The target is 50S ribosomal protein L7ae from Bacillota.

Target sequence: MSKIGAYVGLAQRSGSVLYGEDIICEKKNLAKVVLVSSTATDKYKERILKKMSCPVYIVDGLGEALHREGVNAIAITNDNLAKAVVGVLR

Starting nanobody, numbered sequentially along the chain: QVQLQESGGGLVQTGGSLRLSCKASGRTSGILVMAWSRQAPGKQREFVASILSIGDRTYYSGSVKGRFTVSRDNAKETVYLQMNDLKPEDSAVYYCAANPYYRGPYYIPEDAYWGRGTQVTVSS

Backbone model:
């Protein structure tokens, strides 16, 4: 399991995840932390960084943690789960 | 888990130049932002400049923009601050900071990894 997988899984099961740049930006006031895939292009990463006011992390293994392909970014919308994920990334 | 070592400080005349270096070691692969701040005696620490590990994104405080340039050498795990046209107001201890996330162009969290600082003194 990836470093973040357990907490990302809990966020998914509790409905606390926004998937993809468009939804994250549309509902950015709900985002407590954003995770961007390390495999995303630099342009994608920069675009997300410019748009968000919450902490943004670049992470390995995002697709594996989500059990989904083709997702380059998520936001976690729950404070406690966001803190838990950040704790693993520090 | 990340250690930062600043160097390059010293005494310089008004109008002169200095180049500061910040060497990172330890678990550096997770660093997203490297930044410089400074603190003069009796003043609050203030943001100077930052550089992201992705792209060529750099950010500067208004007081240094146009005079200071931050740059990065990834092979050496080193960030530089080129300081030109120095003024007495630039005298301070300059600190390097590193953190694994981004939260805007001018943000350096208190819980970032910090170096020990290097003194810059600009004489009139």
């Amino acid at each position: 399991m990836s470093k973040i997988g357990a907490y990302v899984g809990l966020a998914q099961r509790s409905g606390s995840v926004l998937y993809g740049e468009d939804i994250i930006c549309e509902k950015k006031n709900l985002a407590k932390v954003v995770l961007v895939s390390s495999t995303a292009t630099d342009k994608y990463k920069e675009r997300i960084l410019k748009k968000m006011s919450c902490p943004v992390y670049i992470v390995d293994g995002l697709g594996e943690a989500l059990h989904r392909e083709g997702v380059n970014a998520i936001a976690i919308t729950n404070d406690n789960l966001a803190k838990a994920v950040v704790g693993v990334l520090r | 888990q990340v250690q930062l070592q600043e160097s390059g400080g010293g005494l310089v005349q008004t109008g002169g130049s200095l180049r500061l270096s910040c060497k990172a070691s330890g678990r550096t692969s997770g660093i997203l932002v490297m930044a410089w701040s400074r603190q003069a005696p009796g003043k609050q620490r203030e943001f100077v400049a930052s550089i992201l590990s992705i792209g060529d994104r750099t950010y500067y405080s208004g007081s240094v923009k146009g005079r200071f340039t931050v740059s990065r050498d990834n092979a050496k795990e080193t960030v530089y601050l080129q300081m030109n046209d120095l003024k007495p107001e630039d005298s301070a201890v300059y600190y390097c900071a590193a953190n694994p996330y981004y939260r805007g162009p001018y943000y350096i969290p208190e819980d970032a990894y910090w170096g020990r600082g290097t003194q810059v003194t600009v004489s009139s």

All structures and binding effects here are predictions from computer models of the interface, not measurements.

## Candidate 1: D111M

The predicted effect of D111M on binding is downward. In the starting design, which is the first reference, D111 in CDR3 makes a backbone hydrogen bond to target R90. With methionine there, the nanobody cannot be placed reliably, so its new contacts are unknown. A backbone bond does not itself require aspartate, but losing a negative charge near an arginine is a plausible cost. The swap is dropped.

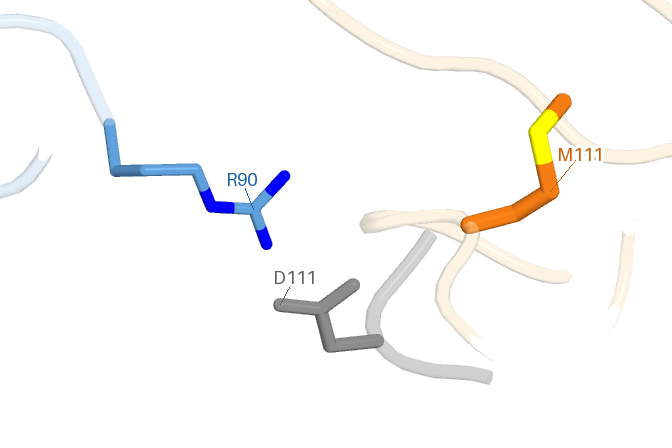
D111M laid onto the earlier design's pose near target R90, with the old side chain in gray, the new one in orange and the target in blue. The close-ups each come from a single predicted structure, whose polar contacts are dashed; the text counts only contacts that most of the models share.

## Candidate 2: L32F and R57Y

If L32F and R57Y go into the binder together, binding is predicted to weaken sharply. In the reference, L32 in CDR1 rests against target I58, while R57 in CDR2 sits near the similarly charged target K50. Removing that repulsion looks helpful on paper, but phenylalanine also asks for more room than leucine. The variant has no dependable pose, and this candidate alone cannot separate the two effects. Neither swap is kept.

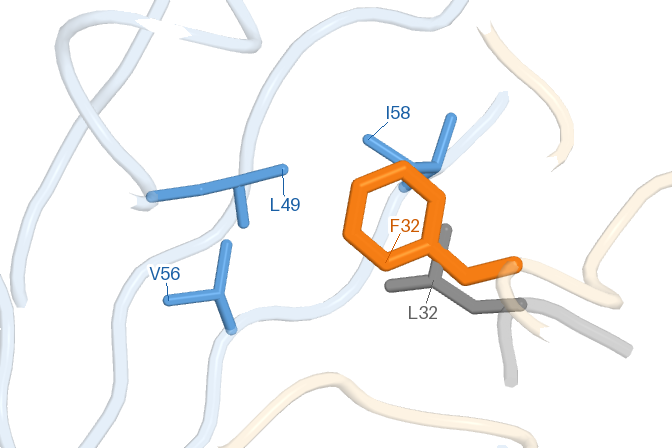
L32F with target L49, V56 and I58.

## Candidate 3: I54L

There is reason to expect that I54L makes binding weaker. I54 in CDR2 lies against K45 on a target helix, and lysine's long hydrocarbon stem can be a good partner for a nonpolar residue. Leucine is the same size as isoleucine but branches farther from the backbone, so shape may matter here. That remains an inference, since the variant's placement is uncertain. Isoleucine stays.

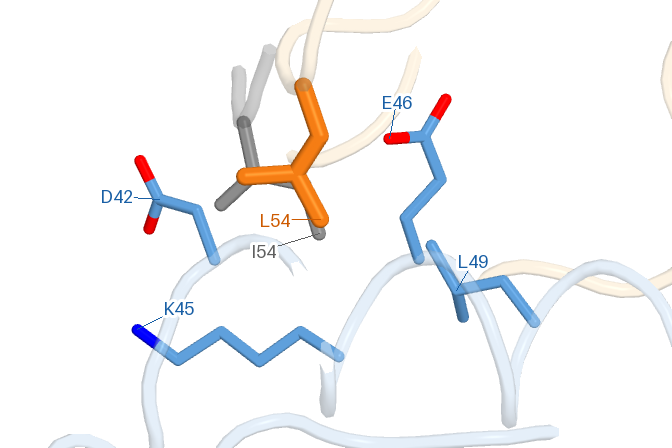
I54L with target D42, K45, E46 and L49.

## Candidate 4: G55P and Y102F

With G55P and Y102F on the binder, predicted binding is down against the reference. G55 in CDR2 only grazes target D42 and E46. Y102 in CDR3 leans on target L49 and forms a backbone-to-backbone hydrogen bond with V56 in a target strand.

Proline restricts the shapes a loop can take, and phenylalanine removes tyrosine's hydroxyl. Either could be responsible, and there is no trustworthy pose to help decide. Both swaps are discarded.

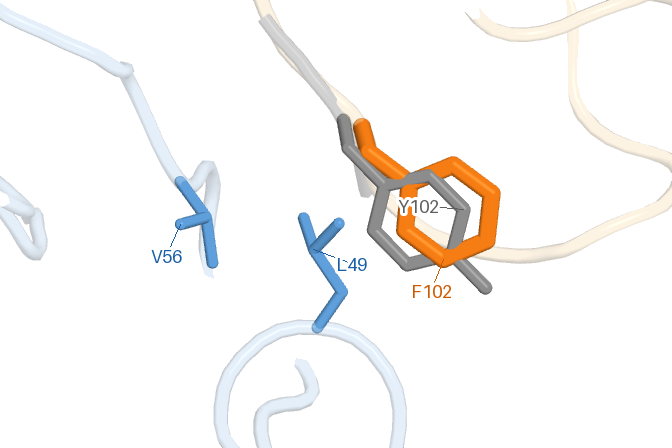
Y102F with target L49 and V56.

## Candidate 5: P109G

For P109G, predicted binding moves upward. This CDR3 position has no consistent contact with the target as either proline or glycine, so the contacts do not explain the gain. One possibility is that a more flexible backbone lets the rest of the loop settle more comfortably. The P109G design becomes the reference.

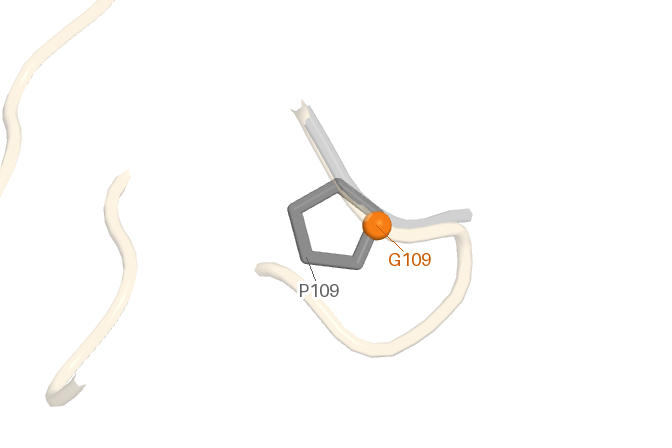
P109G, with no target residue close enough to be drawn.

## Candidate 6: G30S

If G30S is introduced, binding is expected to stay about the same. Neither glycine nor serine at this CDR1 position engages the target in a lasting way. A small polar side chain with no partner would plausibly have little to add or disturb. The reference keeps G30.

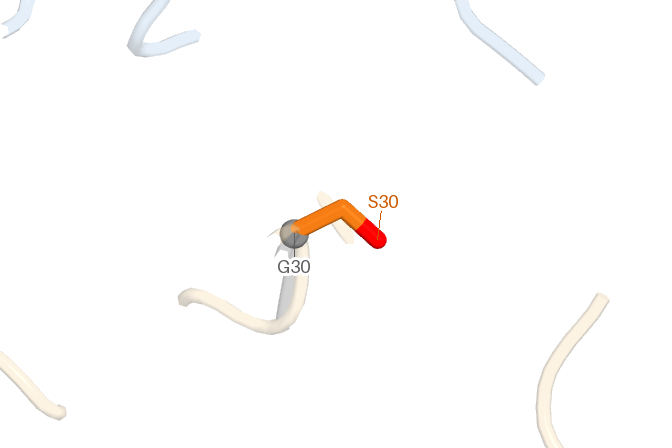
G30S, with no target residue near enough to show.

## Candidate 7: Y102M and R103E

Expect Y102M with R103E to make binding much weaker. In the reference, Y102 contacts target L49 and bonds to the backbone of V56, while its CDR3 neighbor R103 lies against target P55. Methionine replaces a broad, rigid ring with a flexible chain, and glutamate shortens the next side chain and reverses its charge.

The variant finds no convincing binding position. Disrupted packing along this stretch is a reasonable guess, but neither swap can be singled out, and neither is carried forward.

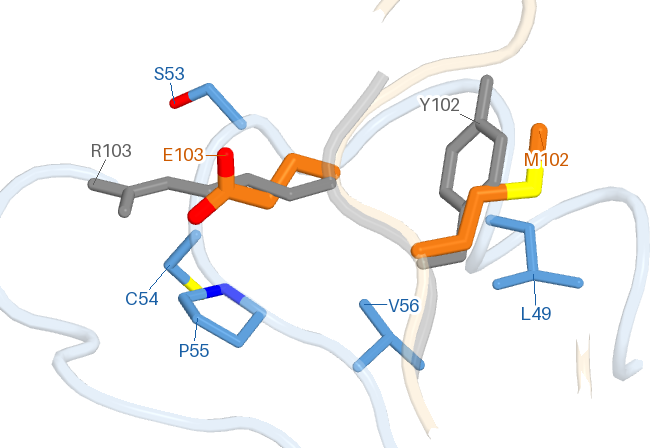
Y102M and R103E with target L49, S53, C54, P55 and V56.

## Candidate 8: L32F

L32F alone on the binder takes predicted binding far below the reference. The contact between L32 and target I58 pairs two branched, nonpolar side chains, and with phenylalanine the complex is no longer modelled with confidence. The larger, flat ring probably fits this spot poorly.

L32F could therefore account for the drop in candidate 2, although the effect of R57Y by itself remains unknown. Leucine stays.

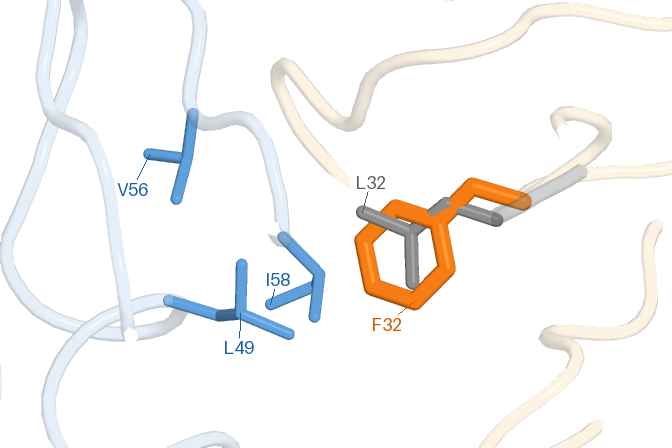
L32F beside target L49, V56 and I58.

## Candidate 9: G30S and G55S

The predicted direction for G30S plus G55S is upward. S30 still has no regular partner on the target. In CDR2, however, where G55 only brushes target E46, S55 sits against that glutamate and hydrogen-bonds to it. A small hydroxyl donor suits a carboxylate on a helix surface.

Since G30S alone changes little on the same reference, G55S is the likely source of the gain. Both swaps join P109G in the new reference.

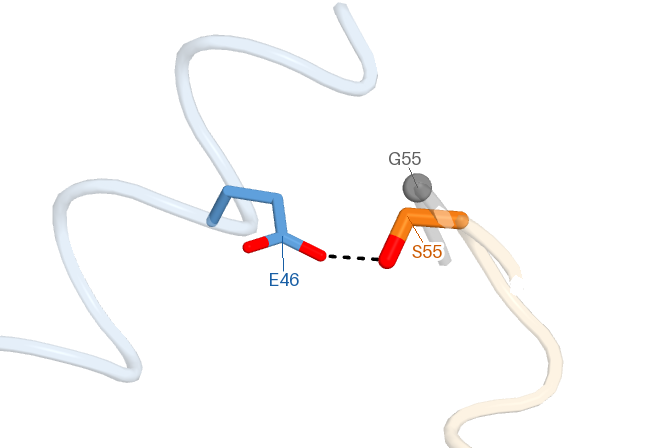
G55S with target E46.

## Candidate 10: L32S

If L32S is introduced, binding is predicted to weaken greatly. Serine is short and polar, so it offers little of the hydrophobic surface that leucine presents to target I58. No reliable pose emerges to show what takes that contact's place. Taken with L32F, this suggests that the position is sensitive to fit, with both a smaller and a larger residue faring badly. The reference is unchanged.

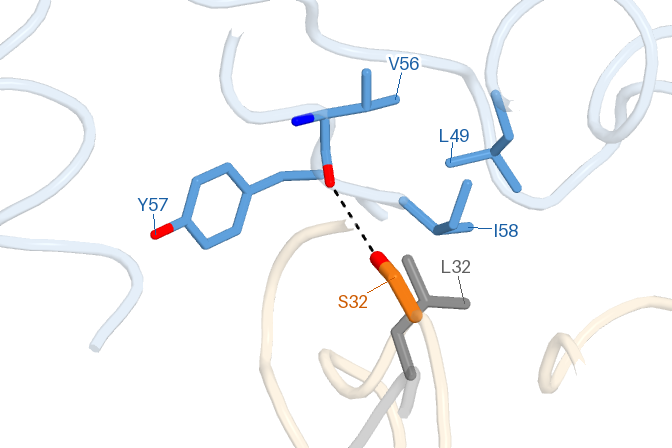
L32S with target L49, V56, Y57 and I58.

## Candidate 11: Y101N

There is reason to expect much weaker binding from Y101N. Y101 in CDR3 nestles against target P55 and Y57, and both proline and tyrosine rings are good partners for an aromatic side chain. Asparagine can form hydrogen bonds but has no comparable nonpolar face. Loss of ring packing is the likely cause, though the variant's own contacts cannot be established. Tyrosine is retained.

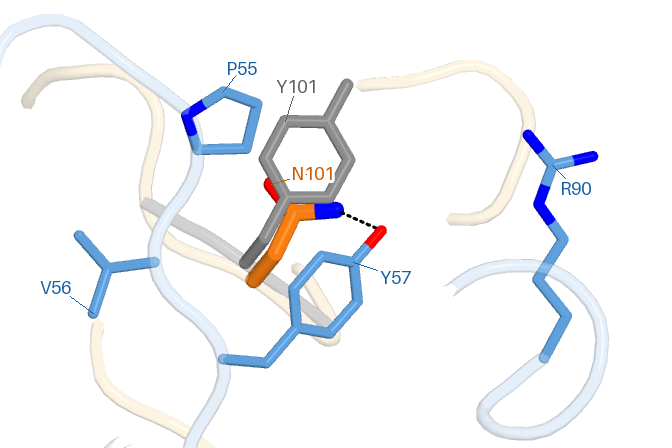
Y101N with target P55, V56, Y57 and R90.

## Candidate 12: N99L

With N99L on the binder, predicted binding is up against the reference. N99, near the start of CDR3, makes only glancing contact with target R90, and L99 has no persistent target contact at all. Direct contacts therefore do not account for the improvement. Leucine might help support the loop from within the nanobody, but that is speculation. N99L is carried into the new reference.

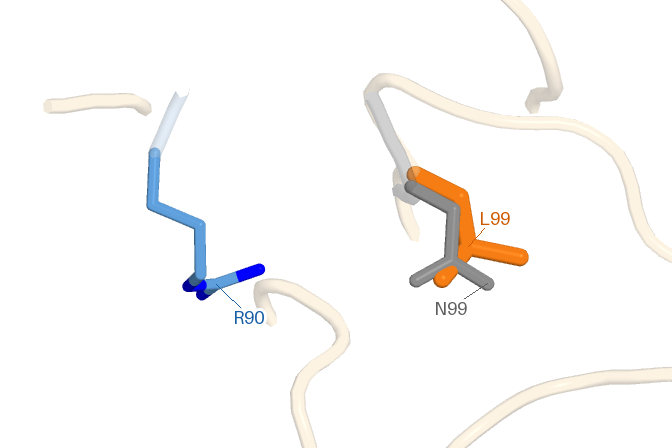
N99L with target R90.

## Candidate 13: Y101F

For Y101F, predicted binding shows no real shift. F101 rests against target P55 and Y57 just as tyrosine does. Elsewhere, binder I54 loses a contact with target L49, with no evident net cost.

Set beside Y101N, this suggests that the aromatic ring does the work at position 101 and the hydroxyl is dispensable. With no clear gain, the reference keeps Y101.

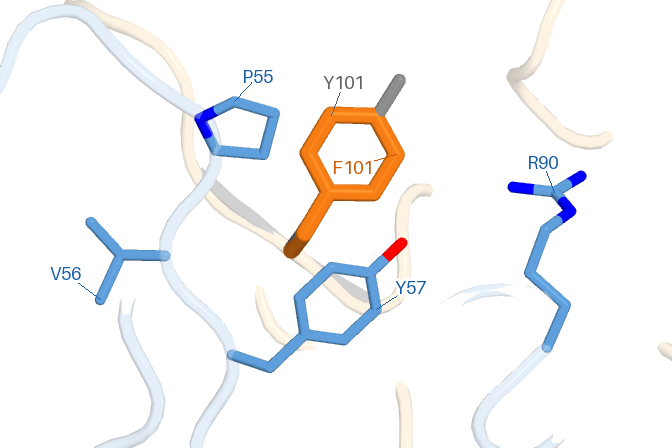
Y101F with target P55, V56, Y57 and R90.

## Candidate 14: D111Y

If D111Y goes in, modelled binding weakens by a large margin. In the current reference, D111 lies against target R90 and forms a salt bridge with it as well as the backbone hydrogen bond. Y111 still touches R90 and also reaches target V86, but both polar interactions disappear.

The added packing apparently cannot replace them. Methionine and tyrosine both remove the negative charge and both fare worse, which points to charge pairing with R90 as important. Aspartate stays.

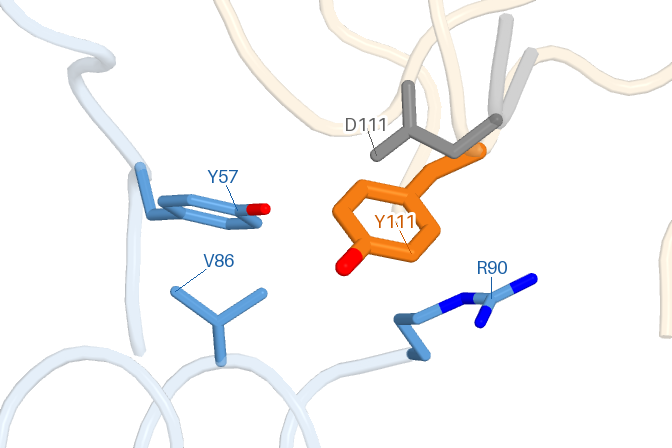
D111Y with target Y57, V86 and R90.

## Candidate 15: L32A and R103V

Expect L32A with R103V to leave binding far weaker. In the reference, L32 meets target I58, and R103 runs alongside target C54 and P55. Both swaps shorten a side chain and could leave those surfaces uncovered, although the pose is too uncertain to confirm it. The other results at position 32 make alanine a sufficient suspect, so this says little about valine at 103. Both are dropped.

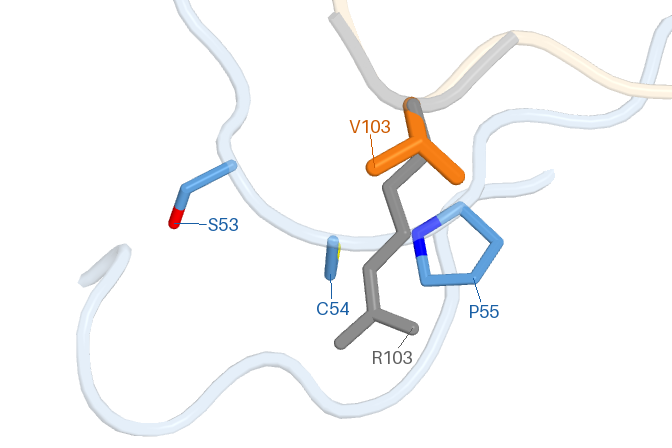
R103V with target S53, C54 and P55.

## Candidate 16: L32Y

L32Y on the binder sends predicted binding steeply down from the reference. Leucine's contact with target I58 again gives way to a complex with no well-defined arrangement. Tyrosine resembles phenylalanine in outcome, consistent with an aromatic ring being the wrong size or shape here, with or without a hydroxyl. The swap is not kept.

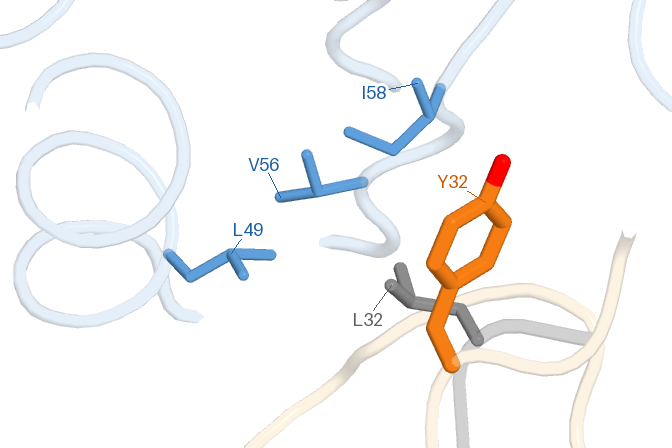
L32Y with target L49, V56, Y57 and I58.

## The resulting design

The best design carries G30S, G55S, N99L and P109G. It is predicted to bind far better than the starting nanobody, and its modelled interface is moderately confident.

Final sequence: QVQLQESGGGLVQTGGSLRLSCKASGRTSSILVMAWSRQAPGKQREFVASILSISDRTYYSGSVKGRFTVSRDNAKETVYLQMNDLKPEDSAVYYCAALPYYRGPYYIGEDAYWGRGTQVTVSS

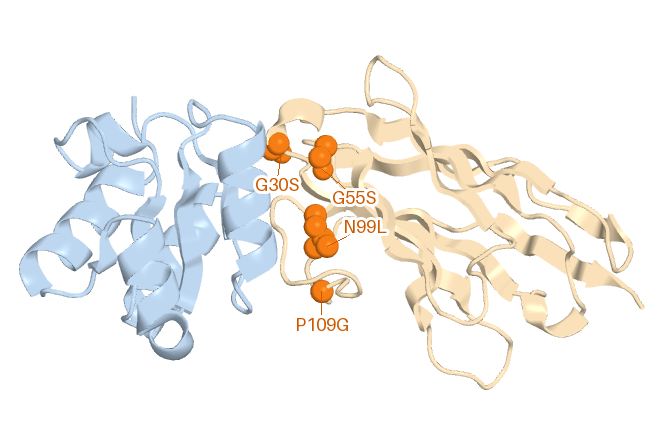
The whole final complex, with the target in pale blue, the binder in pale orange and the side chains that differ from the start as orange spheres.

## What this target wants

The predictions favor a binder that covers the target's P55 to I58 stretch and nearby L49 with well-fitted nonpolar groups. Binder position 32 prefers leucine against target I58 over every alternative tried. Position 101 wants an aromatic ring against target P55 and Y57, and either tyrosine or phenylalanine serves. The patch also includes binder P100 on target Y57, Y102 on target L49 and the V56 backbone, and R103 on target C54 and P55. Keeping these is sensible, though none is tested alone.

Along the target helix, the models favor isoleucine at binder position 54 against K45 and L49, and a small hydrogen-bond donor, serine, at 55 facing E46. Binder R57 also forms a salt bridge with E46 in the final model. Target R90 is best matched by aspartate at binder position 111. Leucine at 99 and glycine at 109 are favored too, perhaps through their effect on CDR3 shape. Binder R27 remains near target K3, a possible repulsion that no candidate tests.

The predictions argue against aromatic or very small residues at 32, leucine at 54, losing the ring at 101, and trading the charge at 111 for hydrophobic bulk.